Mutating a minibinder against a Paenibacillus DUF1795 protein

The target was a DUF1795 domain-containing protein from Paenibacillus: MKYADEKIIAMIFGGVKEEQEKDRKEEDSPSPSLEGMTLHVQGERHQFARRFIPGGEASIVLSQAFTVMDEGTARLKYPAERRPKLIFTNEQTSINVAFQQTGFEIEADDVEEFSGTMLAVLKRSQPAARWFQEGMREVGGKQVAFFAYLTPALDCNLYNLMLIAELNGRAIACTFNCMEEEMDDWKKLGEAMLTSIKWHLPEKEGDR

The starting design was a 68-residue minibinder: NLLLITFFVITRIALKLISFKFSKRGGRDKPPEERKAAVRKEAERIAKNLTPEERKVLDLAVEEVIKN

Predicted structure:
Amino acid sequence: MKYADEKIIAMIFGGVKEEQEKDRKEEDSPSPSLEGMTLHVQGERHQFARRFIPGGEASIVLSQAFTVMDEGTARLKYPAERRPKLIFTNEQTSINVAFQQTGFEIEADDVEEFSGTMLAVLKRSQPAARWFQEGMREVGGKQVAFFAYLTPALDCNLYNLMLIAELNGRAIACTFNCMEEEMDDWKKLGEAMLTSIKWHLPEKEGDR
Amino acid sequence: NLLLITFFVITRIALKLISFKFSKRGGRDKPPEERKAAVRKEAERIAKNLTPEERKVLDLAVEEVIKN
């Protein structure tokens, strides 16, 4: 039951379409994506659709079952003063996708060094963390840093995906997390959601 | 569960210093020793009002930024 959609997810990333191959593609769009799919995960129905982040600078494909975490819940689960202001979460608040505009200025060419330095600090500050992936990849036409790691928490281990990008001259972070016990159902979906990001900013022409 | 974001908050202190490295104030176009001095001075400014845990992260960030 909990693995009912693994074959469909593998088909999406393996280049095989099932529901979107009626007669032809609607446009010159690329390979199959999570957008528009309905999947059953952990006994719940999830319909995936693109959502625009407030301000319209980016969009991401998320389950429509996700809602913005209310401030009361956010303060309880993320007691730090500088928690992300935008957290999408499921009903149980166990699956989270957060966006944070950091306000820190960087250039696109600096993302690799910026993120590599940050990663070195993270590894030293969190020696109990277990790292699965690290490096650069292309998302929405931008080179972004992408990390996958597992950290201990009070009563569980947390699986984390972190995406770091330059957007409009500033560093942004998008994170996915779930409990270790949810990874079989959500790890690949979390990666699919984060890599679905598209950037929607007006072009800047030599003006900083 | 209450620690879901602490990891990210701690990294914001490091990110502040790391982003400084890439700025003109951080001496991006200056000789290495001048860049290191600027980073150390900025770290002293950031260190005001930090908790002991935040201070440890800042110290690690200084070490990593100064390597290059």

The binder's first helix lay along a largely hydrophobic surface that included target Y78, P84, F104, F114 and M118, ending beside the acidic D110 and E113. Its third helix met target A120, V121, R124 and S125. All structures and outcomes here were computed by a predictive model, not measured in an assay.

Each variant was made from the best design so far, the incumbent. Mutated residues always belong to the binder, and their contact partners to the target.

The first variant combined I5L, L15Q and F22R. I5 had touched Y78, R83 and P84; L15 had touched F104, F114 and M118; and F22 had lain against D110, E113 and F114. Compared with the start, the set was predicted to reduce affinity and was dropped. In a shifted pose, L5 met only A80, Q15 lost M118, and R22 formed a salt bridge with D110 but left F114. Polar side chains may have suited this hydrophobic patch poorly, though no mutation was tested alone.

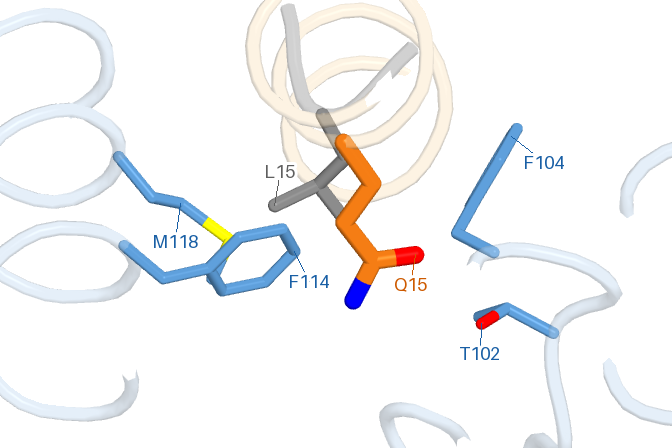
L15Q with target T102, F104, F114 and M118, showing the old side chain in gray, the new in orange and the target's residues in blue. The close-ups each come from a single predicted structure, whose polar contacts are dashed; a bond that most other predictions lack is treated as absent in the text.

Next came L2M and K21S, where L2 had rested on K77 and K21 had paired with E113. Together they had no appreciable effect on predicted binding, and the incumbent stayed. M2 grazed K77 and S21 made no lasting contact, suggesting that the salt bridge was dispensable or offset by new packing elsewhere.

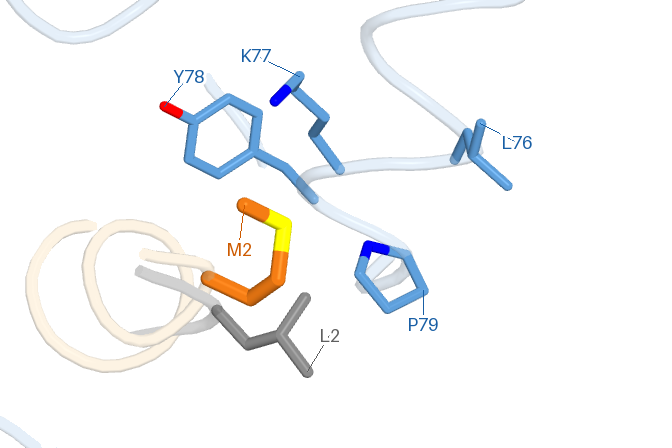
L2M with target L76, K77, Y78 and P79.

F8M and E64D changed a ring that touched P84, Q100 and A173, and a glutamate that lay on A120 and V121 while pairing with R124. The computed verdict was a large impairment. The variant could not be placed reliably, so contacts could not explain the result.

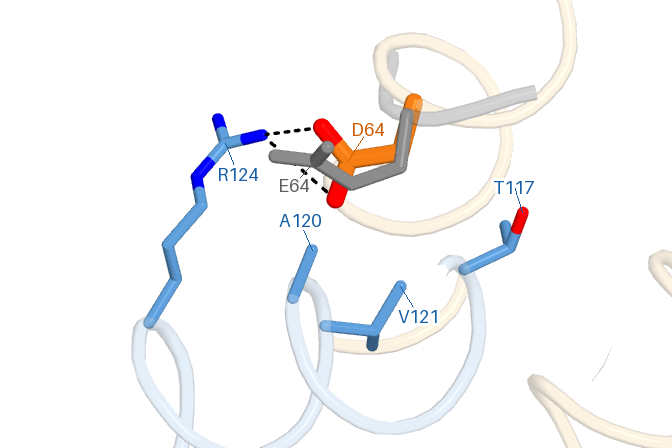
E64D with target T117, A120, V121 and R124.

L4E and L60A replaced one leucine on Y78 and another on R124 and S125. The pair was predicted to lower affinity. E4 kept Y78 and hydrogen-bonded to N177, while A60 retained only R124. The new bond perhaps failed to repay the cost of partly burying a charge or shrinking a hydrophobic side chain.

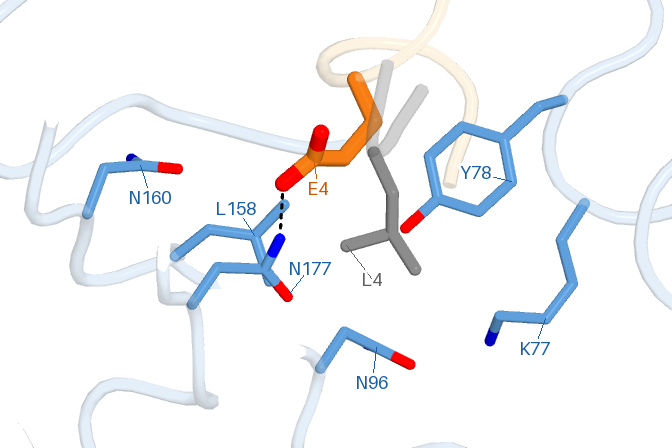
L4E with target K77, Y78, N96, L158, N160 and N177.

I5L returned with S19Y, altering I5 on Y78, R83 and P84, and S19 on F104. When introduced, they impaired modelled binding. L5 only brushed P79, while Y19 met F104 and E105 and hydrogen-bonded to the E105 backbone. Either losing Y78 at position 5 or adding bulk at 19 could have been responsible.

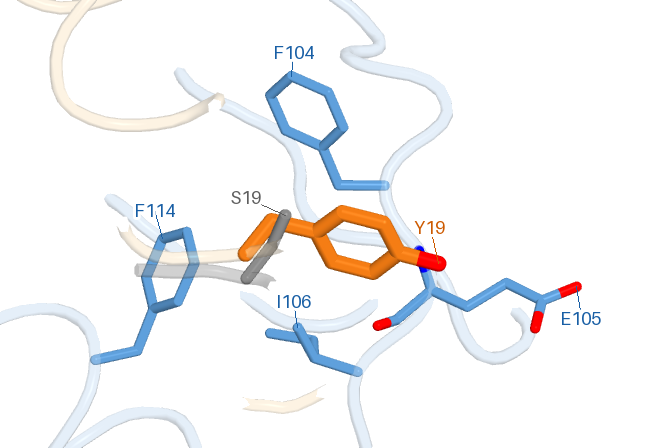
S19Y with target F104, E105, I106 and F114.

F22N and L60I changed the ring on D110, E113 and F114 and the leucine on R124 and S125. The prediction was an improvement, and this variant became the incumbent. The pose shifted, N22 hydrogen-bonded to D110 and E113, and I60 added V121 to its partners. Isoleucine, which branches nearer the backbone, may have fitted the target helix better, or the amide may have suited the acids.

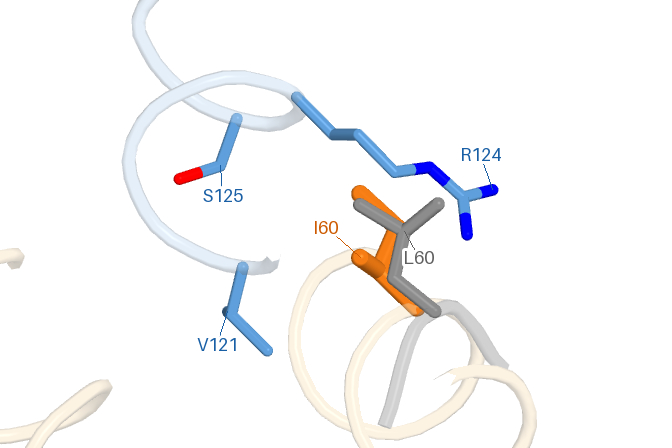
L60I with target V121, R124 and S125.

I10D and E54R followed. In the new incumbent, I10 sat against M118, V121 and L122, while E54 had no stable partner. Affinity was predicted to fall. D10 hydrogen-bonded to S125 and Q126 instead, and R54 remained unengaged. Trading hydrophobic packing for a carboxylate, which is costly to strip of water, was the likelier cause.

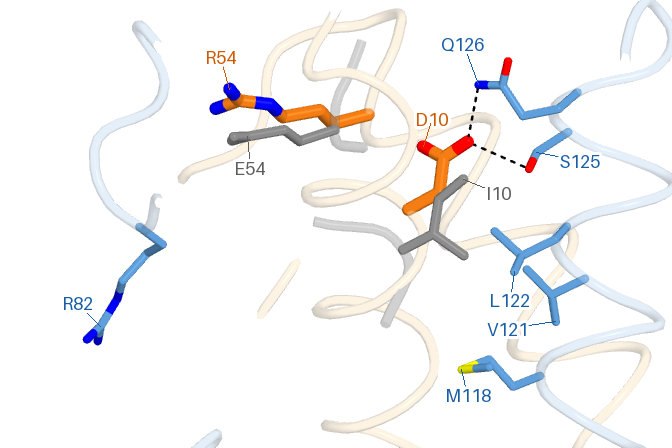
I10D and E54R with target R82, M118, V121, L122, S125 and Q126.

L50I changed a loop residue with no settled contact, and E63K a salt-bridge partner of R124. Introducing both weakened predicted binding. I50 stayed out of contact, whereas K63 put a positive charge beside R124, probably turning attraction into repulsion.

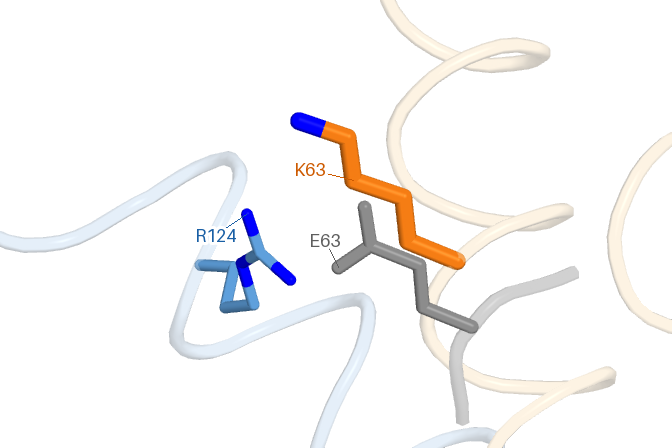
E63K with target R124.

L15F and E64P came next. L15 had nestled among T102, F104, F114 and A171, and E64 still engaged A120, V121 and R124. The modelled result was a severe impairment, with no dependable pose to inspect. Phenylalanine might have crowded the leucine's site, while proline cannot form a salt bridge and tends to break helices.

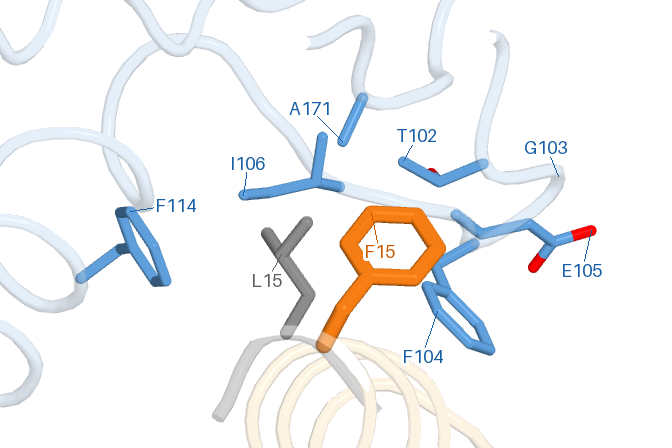
L15F, with the variant laid onto the earlier design's pose, beside target T102, G103, F104, E105, I106, F114 and A171.

R12L and V65K replaced an arginine lying on Q100 and F104 and a valine that skimmed T117. They were predicted to reduce affinity sharply. L12 kept only F104, and K65 paired with E113, which lost its hydrogen bond from binder N22. The arginine's long polar reach may have mattered, or the lysine may have disturbed existing contacts.

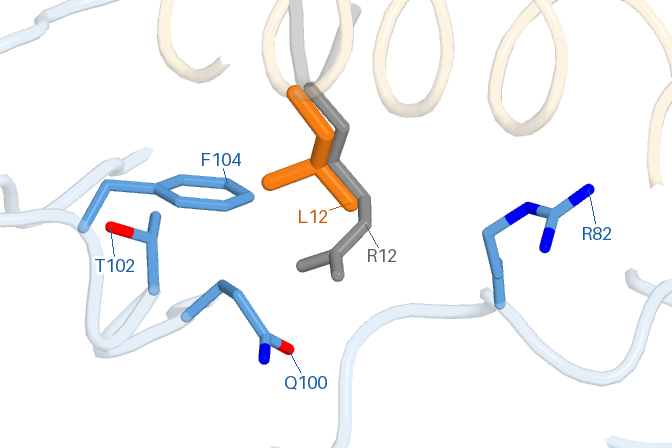
R12L with target R82, Q100, T102 and F104.

F8I and A14W altered a ring contacting Y78, P84 and T175 and an alanine on F114. In this binder, they greatly impaired computed binding. I8 held only P84, and although W14 reached F114, T117 and V121, binder I10 and I18 lost packing nearby. Both variants lacking F8 fared very poorly, hinting that the ring mattered, but each carried a second mutation.

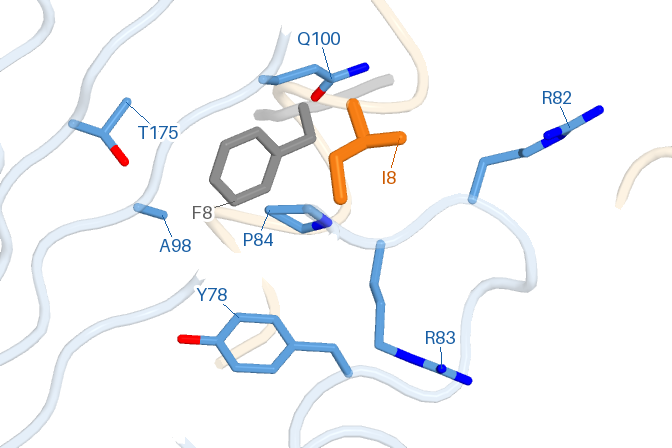
F8I with target Y78, R82, R83, P84, A98, Q100 and T175.

T6N, I18R and E64S were tried together. T6 had grazed Q126, I18 had touched F114 and T117, and E64 had held A120, V121 and R124. The forecast was a large impairment. The binder moved, leaving N6 unengaged, R18 hydrogen-bonded to T117, and S64 touching R124 without a salt bridge. Losing that charge pair, the packing on F114, or both plausibly explained it.

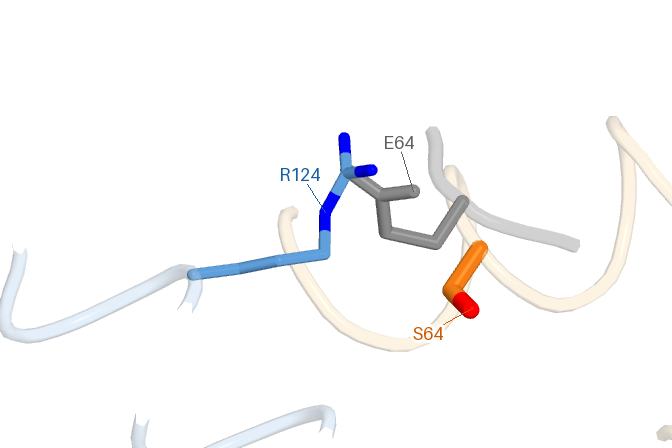
E64S beside target R124, with the old binder laid onto the new pose.

A14L and R45E changed the alanine on F114 and a second-helix residue with no persistent contact. Compared with the incumbent, they were predicted to enhance affinity, and both were carried forward. L14 spanned F114, T117 and M118, while E45 found no partner. Leucine probably filled hydrophobic space that alanine left open, without the bulk of tryptophan, although R45E may have contributed indirectly.

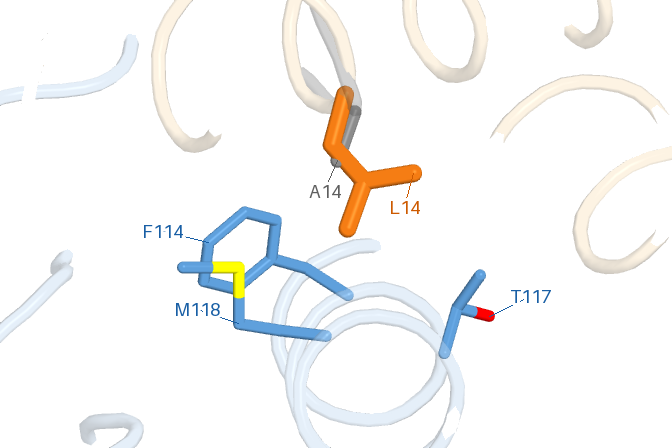
A14L with target F114, T117 and M118.

The next variant carried L2P, I5A and N22F. By then L2 had no regular partner, I5 only brushed A80, and N22 hydrogen-bonded to D110 and E113. The mutations improved predicted binding, giving a new incumbent. P2 remained free, A5 met Y78, and the restored F22 covered I106, D110, E113 and F114. As the pose shifted, binder L3, L4 and F7 gained target strand residues L158, N96 and N177, respectively. Because position 22 had now changed in both directions in successful variants, the gain may have reflected a reseated helix more than the ring alone.

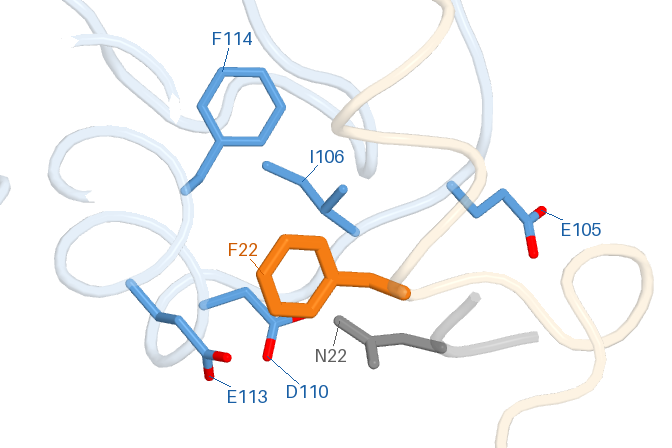
N22F with target E105, I106, D110, E113 and F114.

K16S and S19Y replaced a lysine on T102 and a serine that touched G103 and hydrogen-bonded to the F104 backbone. The expected effect was a large impairment. S16 met F104, Y19 lay on F104 and E105 without that bond, and binder L4 and F7 lost strand contacts as the pose moved. Tyrosine had now featured in two losing variants, suggesting that it was too large beside this loop.

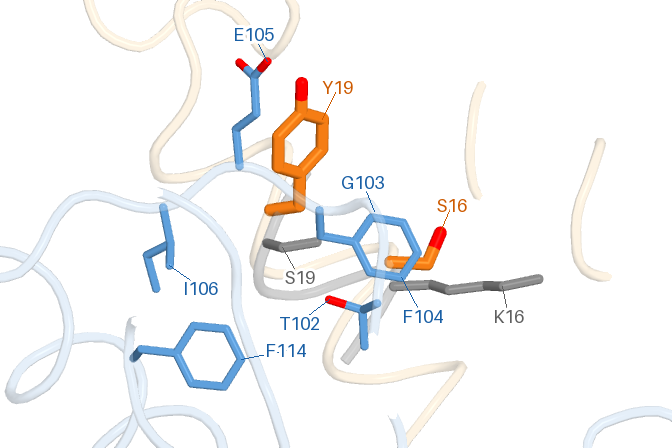
S19Y and K16S with target T102, G103, F104, E105, I106 and F114.

K16A and E54R changed the same lysine on T102 and a glutamate that now paired with R82. They were predicted to roughly preserve affinity and were not adopted. A16 only skimmed T102, G103 and F104, and R54 grazed A80. Neither original side chain seemed essential, which pointed further toward S19Y in the preceding loss.

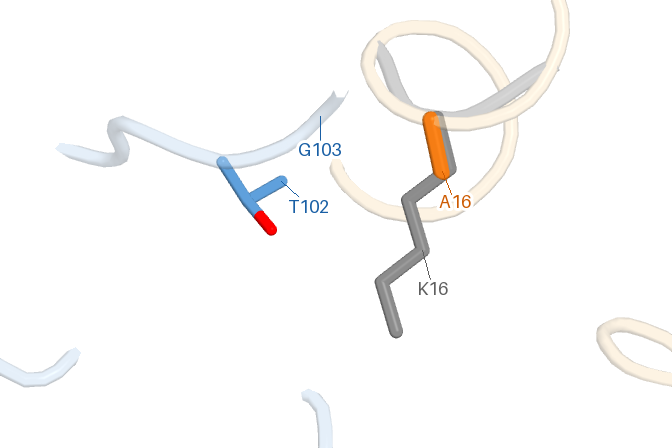
K16A with target T102 and G103.

The best design carried L2P, I5A, A14L, R45E and L60I, and was predicted to bind far better than the start: NPLLATFFVITRILLKLISFKFSKRGGRDKPPEERKAAVRKEAEEIAKNLTPEERKVLDIAVEEVIKN

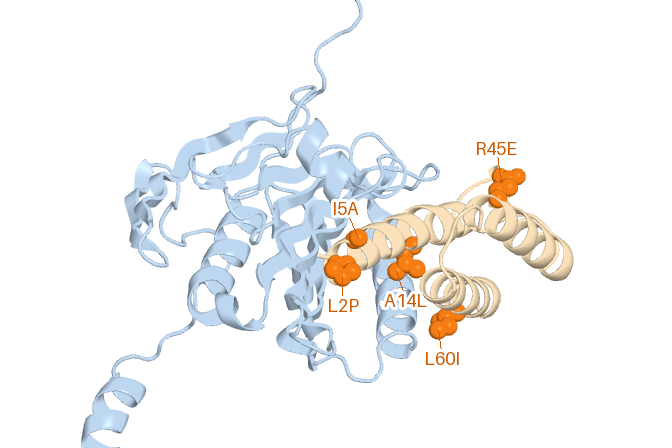
The final complex, with the target in pale blue, the binder in pale orange and side chains that differ from the start as orange spheres.

Although mutations were never tested singly, the predictions favored a continuous hydrophobic face on the binder's first helix. That meant L4 and aromatic F7 and F8 against the target's strands, with aliphatic L14, L15 and I18 around target F114 and M118. They also favored a long arginine at binder position 12 and a small serine at 19, while 22 accepted phenylalanine or asparagine depending on context. On the third helix, they favored a branched hydrophobe at 60 and glutamates at 63 and 64 to pair with target R124. They disfavored polar or charged replacements at 4, 10, 15 and 18, tyrosine at 19, and a positive charge facing R124. New hydrogen bonds or salt bridges seldom rescued a variant that gave up hydrophobic packing.